The starting design is a nanobody (VHH) that sits across a helix and a neighbouring strand of its target, small ribosomal subunit protein bS6. All structures and binding effects described here come from computation, not from experiment.

Target sequence: MRDYEFTVIFDANEEKTTAGLELVTQAFAEKGVIITKQDDMGVRTLAYLIKKQDKGHYVYFELQADPADIKGYEKQFLLAPQILKFLFVKKEIHAPKKKD

Starting design: EVQLVESGGGLVQPGGSLRLSCAASGRFFSALPAAWYRQAPGKGRELVAGILNSGSANYADSVKGRFTISRDNAKNTLYLQMNSLRPEDTAVYYCAAGNGFSTDFGEIREKYFKYWGQGTLVTVSS

Modelled complex:
């Protein structure tokens, strides 16, 4: 288990926002993800169009999740029409080893 | 579909305690954020406390230190332990579930709590 920040932008339509949140939280529940922070940042204007949308509903999470599962979430969420954009960021407890 | 049923309301003297329960049915309740709301006579509905599946909780300032939200995900049950009750705590208390919770209390979105119970009346009076 590692700590992650997870930012997700949903389609701003309320039904699609709700469905997207359910999809995300169900995926997390199936793998035992622990949600330690959830901040609903609301509908915001996007700096550029994403899937032909100029607005998105932003939600920010802090998670405890297995690093091995992250690519699976990314694959799943990339295919979800309710999700405009998302990003997982691993929180540093130990610096990653640098490779040259 | 999630269905929510509150219980444990009643008449209690000032300074007393009550424990509210919310029995949930349906899949995925254990994954959803959950909350207690209350509505006093003649007032709007207000958030009392919310909780994530981690157990991370947030409280209204008016109840901090007196009320405790908790959940038993194995039993699909949400609780509100209310201590040091005051007459101003008199209200109908509602159980809610959905993605309305926010760790930032000012960003909690009542409209994103998709599922609501019917409410249980708490009266704090001599």
């Amino acid at each position: 288990m590692r700590d992650y920040e997870f930012t997700v932008i949903f389609d701003a339509n309320e039904e699609k926002t709700t469905a997207g949140l359910e999809l995300v939280t169900q995926a997390f529940a199936e793998k035992g993800v622990i949600i330690t922070k959830q901040d609903d940042m609301g509908v915001r204007t996007l700096a550029y169009l994403i899937k032909k949308q100029d607005k998105g509903h932003y939600v920010y999470f802090e998670l405890q999740a297995d690093p091995a599962d992250i690519k699976g979430y990314e694959k799943q969420f990339l295919l979800a029409p309710q999700i405009l954009k998302f990003l997982f960021v691993k929180k540093e407890i130990h610096a990653p080893k640098k490779k040259d | 579909e999630v269905q929510l049923v509150e219980s444990g309301g009643g008449l209690v003297q000032p300074g007393g305690s009550l424990r509210l329960s919310c029995a949930a049915s349906g899949r995925f309740f254990s994954a959803l954020p959950a909350a207690w709301y209350r509505q006093a006579p003649g007032k709007g509905r207000e958030l009392v406390a919310g909780i994530l599946n981690s157990g991370s909780a947030n409280y209204a300032d008016s109840v901090k230190g007196r009320f405790t939200i908790s959940r038993d995900n194995a039993k699909n049950t949400l609780y509100l332990q209310m201590n040091s009750l005051r007459p101003e705590d008199t209200a109908v208390y509602y159980c809610a579930a959905g993605n309305g919770f926010s760790t930032d209390f000012g960003e909690i979105r009542e409209k994103y709590f998709k599922y609501w119970g019917q409410g249980t009346l708490v009266t704090v009076s001599s």

Numbering runs sequentially along each chain, not by an antibody scheme. In CDR1, F28 and A31 rest on the target helix at Q26 and A29. In CDR2, L52 lies against target I35, K37 and Q38, while N53 and S54 hydrogen-bond to the backbone of that I35. CDR3 follows the target strand from Q38 to D40, and its K111 and K114 form salt bridges with target E14 and E22. Each round mutates the best design so far, called the baseline.

Relative to the baseline, P33S/N99Y/R109L is predicted to bind about the same. In CDR3, N99 touches target L21, whereas the larger tyrosine reaches E22, T25 and Q26, hydrogen-bonding to Q26. However, binder F28 loses its contact with Q26, so gains and losses may cancel. Binder positions 33 and 109 make little contact before or after. The baseline stays.

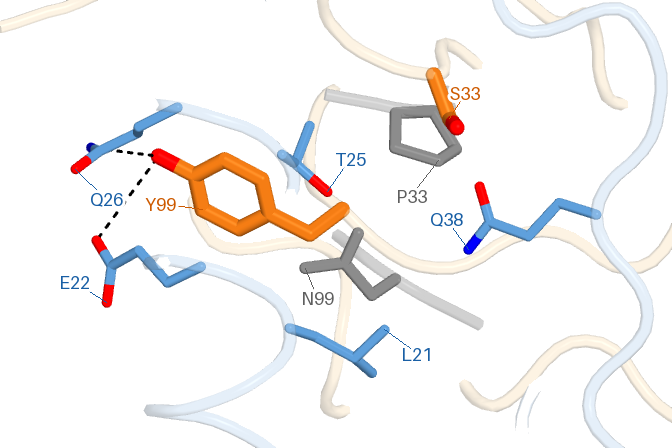
N99Y and P33S near target L21, E22, T25, Q26 and Q38, with old side chains gray, new ones orange and target residues blue. Throughout, dashed lines are the polar contacts of just the one model drawn; some don't hold up in repeat predictions, and the text doesn't count them.

For L52E, predicted affinity goes down. Leucine covers target I35, K37 and Q38, but the mutant cannot be placed reliably. A likely reason is the cost of burying a carboxylate against nonpolar atoms, even with a lysine nearby.

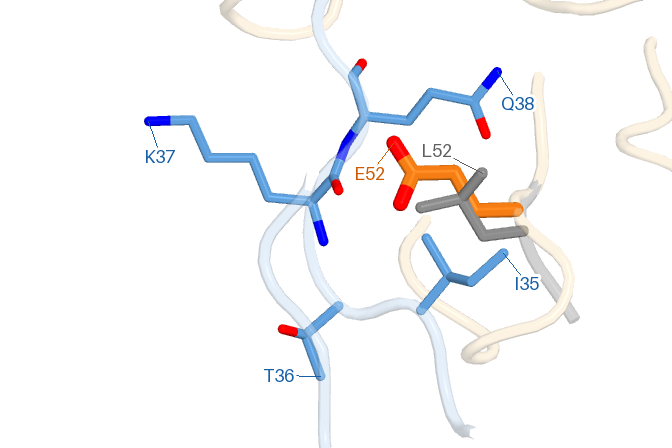
L52E beside target I35, T36, K37 and Q38.

The Y112I mutant is expected to bind less tightly than the baseline. This CDR3 tyrosine only grazes target D40 and H57, and the mutant's position is uncertain, so the contacts do not explain the loss.

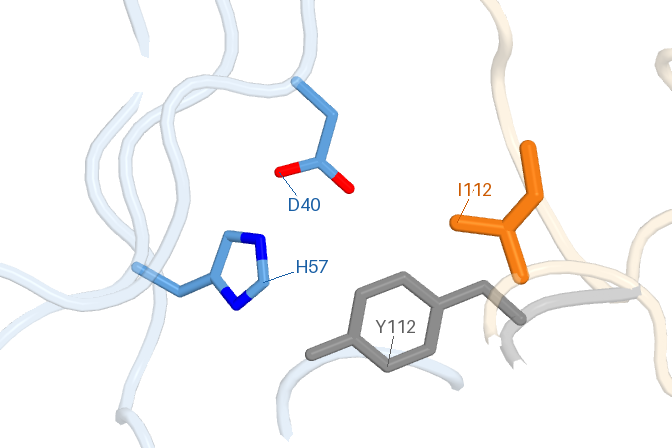
Y112I with target D40 and H57.

S54T appears detrimental to predicted binding. Serine hydrogen-bonds to the backbone of target I35. Threonine retains the hydroxyl but adds a methyl group that may crowd this close approach, although there is no dependable model to confirm it.

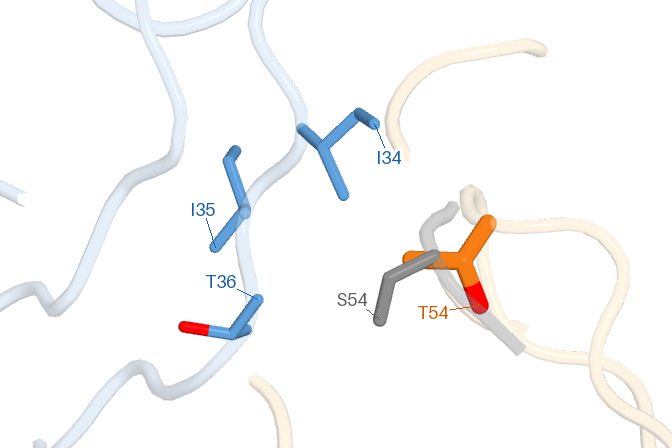
S54T next to target I34, I35 and T36.

The next round evaluates S56T/E107K/Y112W, which greatly helps predicted binding. In CDR2, a glancing contact with target T36 becomes a hydrogen bond from T56 to its backbone. Binder residue 107 still only brushes target D40, though lysine may suit that acidic neighbour better than glutamate does. Unlike the tyrosine, W112 lies against target T17 and L21 and hydrogen-bonds to E14, as a broad ring with an NH donor can. This round cannot apportion the credit, and all three mutations enter the baseline.

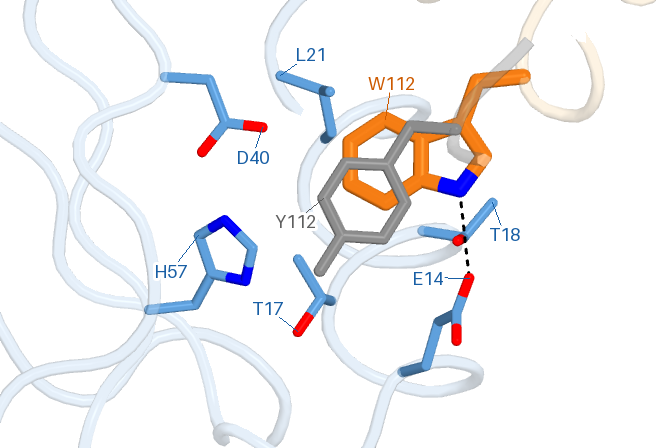
Y112W among target E14, T17, T18, L21, D40 and H57.

Relative to this new baseline, F101W is predicted to bind far worse. F101, in CDR3, uses its backbone to hydrogen-bond with target Q38, and the mutant has no well-defined placement. Perhaps the bulkier ring distorts the loop that presents this backbone.

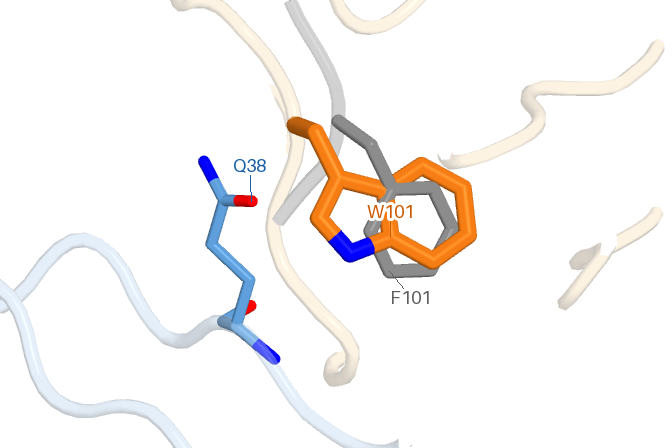
F101W beside target Q38.

With A34M, computed affinity goes up, and the mutation is kept. Neither side chain at this CDR1 position holds a contact with the target. Elsewhere, binder W112 adds packing against target E14 and T18, and binder K114 regains its salt bridge to E22. Methionine may therefore act indirectly, by supporting CDR3.

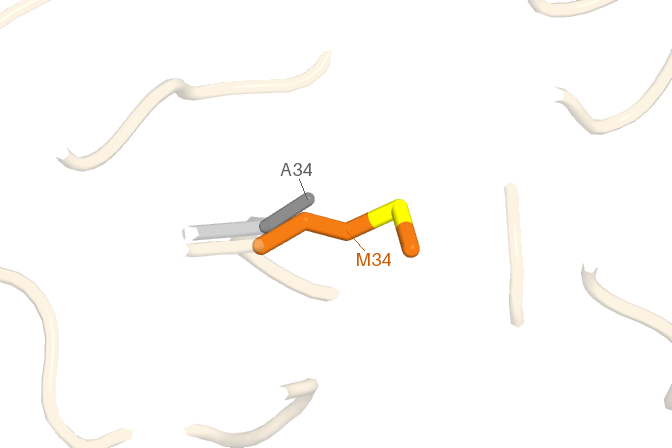
A34M, with no target residue near enough to be drawn.

The W112Y mutant is expected to bind much less tightly than the baseline. Tyrosine preserves the hydrogen bond to target E14 and the contacts with T17, L21 and H57, but gives up packing on E14 and T18. In this background, the smaller ring seems to cover too little of the helix.

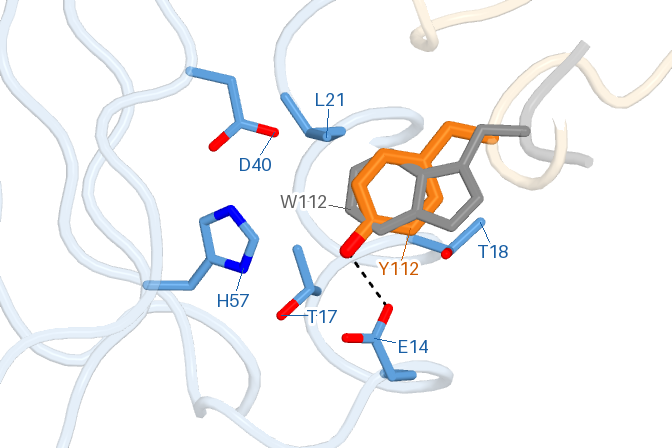
W112Y with target E14, T17, T18, L21, D40 and H57.

F28Y/N53L/K114L appears strongly detrimental to modelled binding. In the baseline, binder F28 touches target Q26, N53 hydrogen-bonds to the target backbone at V33 and I35, and K114 pairs with target E22. Leucine can replace neither polar interaction, which may explain the drop, but the mutant's arrangement is unresolved and no single mutation can be blamed.

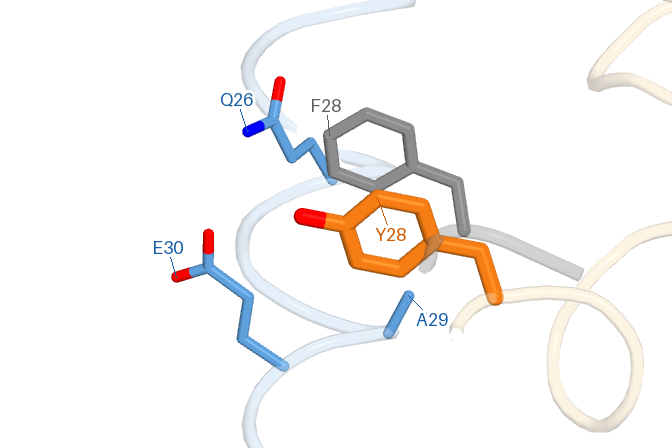
F28Y near target Q26, A29 and E30.

Next comes T56I, which hurts predicted binding. Isoleucine rests against target T36 but lacks the hydroxyl that bonded to its backbone, and binder L52 shifts its contact from target Q38 to T36. The hydrogen bond seems to be worth more here than nonpolar contact.

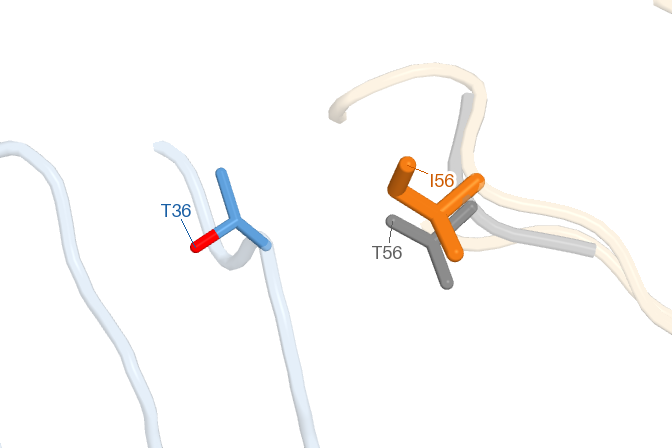
T56I beside target T36.

Compared with the baseline, A31Y/S54N/T56H is predicted to bind far worse. The original residues all lie close to the target, A31 against its A29, and S54 and T56 bonded to its backbone at I35 and T36. The mutant yields no trustworthy complex. Each replacement is larger, so crowding is a plausible cause.

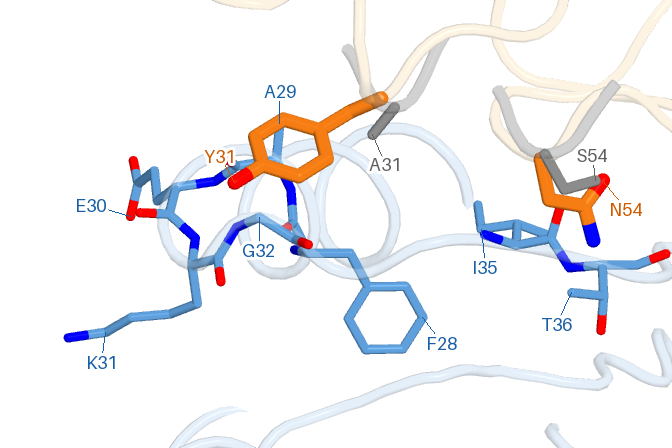
A31Y and S54N with target F28, A29, E30, I35 and T36.

For P33S/T103V/W112Y, predicted affinity rises, and all three mutations are carried forward. In CDR3, V103 gives up threonine's side-chain hydrogen bonds to target Q38 and D39, but keeps the backbone pairing with Q38 and packs against K37 and D39. In CDR1, S33 loses proline's faint contact with target Q38, F29 replaces binder F28 on target Q26 and also meets A29, and A31 reaches target T25. Y112 retains only target T17 and L21.

Recall that W112Y alone is very costly in the predictions. P33S, T103V or both apparently offset that cost, perhaps by resettling CDR1 or improving the fit along the strand.

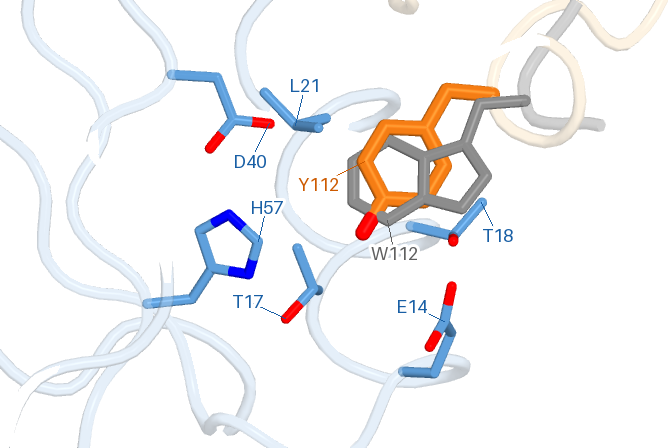
W112Y amid target E14, T17, T18, L21, D40 and H57.

The K107H mutant is expected to bind more weakly than this baseline. Lysine only skims target D40 and M41, whereas histidine hydrogen-bonds to D39 and the backbone of D40. Meanwhile, binder F29 leaves the helix. Losing that packing, or the positive charge near the aspartates, may outweigh the new bonds.

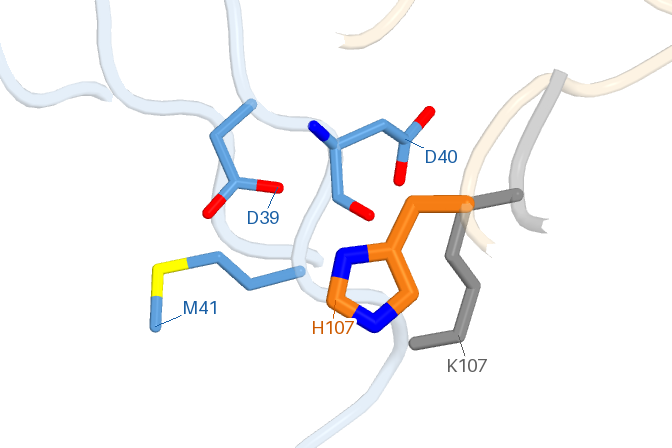
K107H alongside target D39, D40 and M41.

L32T/N99Y/V103L appears harmful to computed binding. In CDR1, L32 hardly reaches target T25, while T32 contacts T25, A29 and I35. Y99 spreads farther over the helix but loses asparagine's hydrogen bond to target T25, and L103 keeps valine's partners. Binder F29 comes off the helix and A31 loses target T25, which suggests that the new contacts come at the expense of more useful ones.

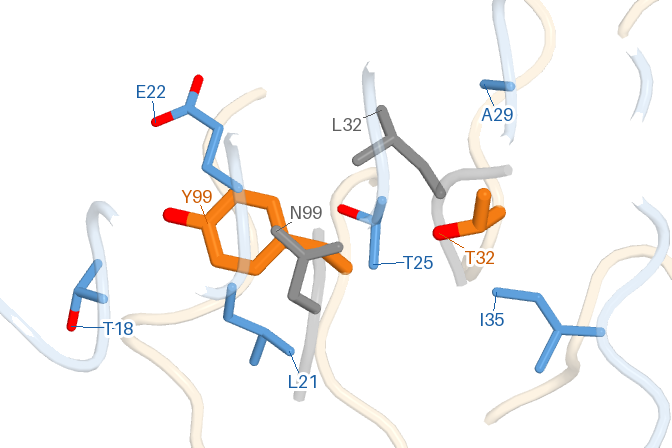
N99Y and L32T with target T18, L21, E22, T25, A29 and I35.

Another round tests A31F/V103W/Y112N, which badly hurts predicted binding. Large rings replace A31, against target T25, F28 and A29, and V103, against target K37 and D39. Asparagine removes the ring that covered target T17 and L21. Crowding and lost packing could both contribute, but the mutant has no reliable structure to show this.

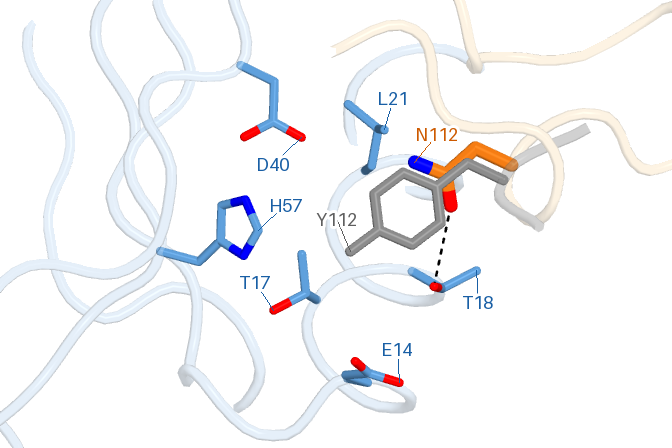
Y112N near target E14, T17, T18, L21, D40 and H57.

Relative to the baseline, L52K/V103I/Y112N is predicted to bind far worse. Lysine brings a charge to leucine's site beside target I35 and K37, where repulsion is plausible. Isoleucine enlarges the residue facing target K37 and D39, and the ring over T17 and L21 is again removed. The new contacts are uncertain, and the three effects cannot be separated.

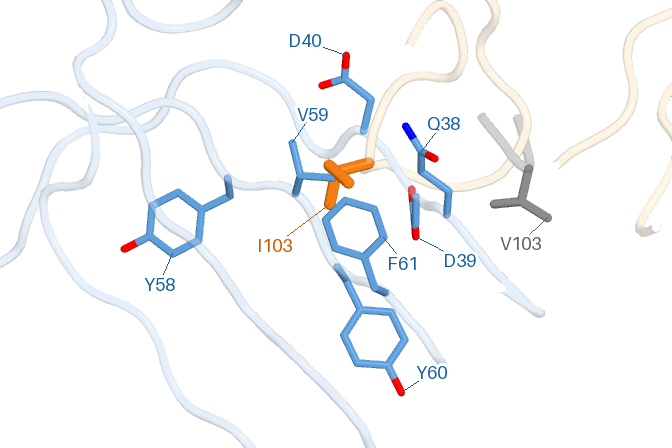
V103I with target Q38, D39, D40 and Y58 through F61.

The best design overall is the baseline established by P33S/T103V/W112Y. It differs from the start by P33S/A34M/S56T/T103V/E107K, has a confidently modelled interface, and is predicted to bind far better.

Final design: EVQLVESGGGLVQPGGSLRLSCAASGRFFSALSMAWYRQAPGKGRELVAGILNSGTANYADSVKGRFTISRDNAKNTLYLQMNSLRPEDTAVYYCAAGNGFSVDFGKIREKYFKYWGQGTLVTVSS

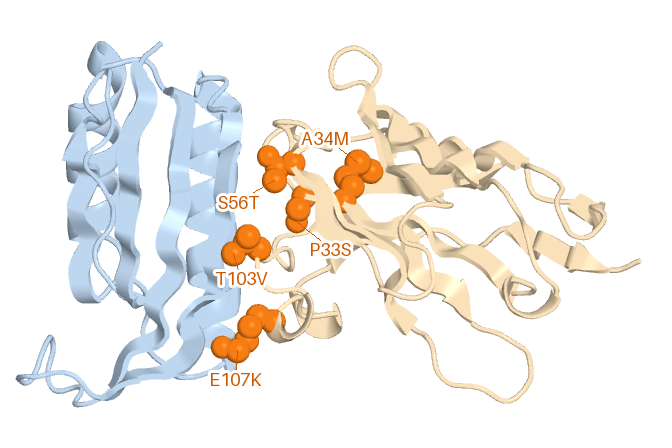
The whole final complex, with the target pale blue, the binder pale orange and side chains that differ from the start as orange spheres.

Against this target, the predictions favor a binder that hydrogen-bonds to the backbone from target V33 to D40 while covering the adjacent helix. Along the strand, they favor the small polar binder residues N53, S54, T56 and S102, nonpolar L52, and a compact residue such as valine at 103, whose backbone pairs with target Q38. On the helix, the binder relies on F29, a small A31, N99 and an aromatic residue at 112, where tryptophan beats tyrosine in a direct comparison but tyrosine serves alongside S33 and V103. Binder R109, K111 and K114 complement target E14 and E22, and M34 seems to help without touching the target.

The predictions disfavor charge at binder position 52, extra bulk at 54 or 101, and loss of the hydroxyl at 56 or the ring at 112. Large residues at 31 and 103 are also suspect, though they are tested only in combinations, as are added contacts that cost CDR1 its place on the helix.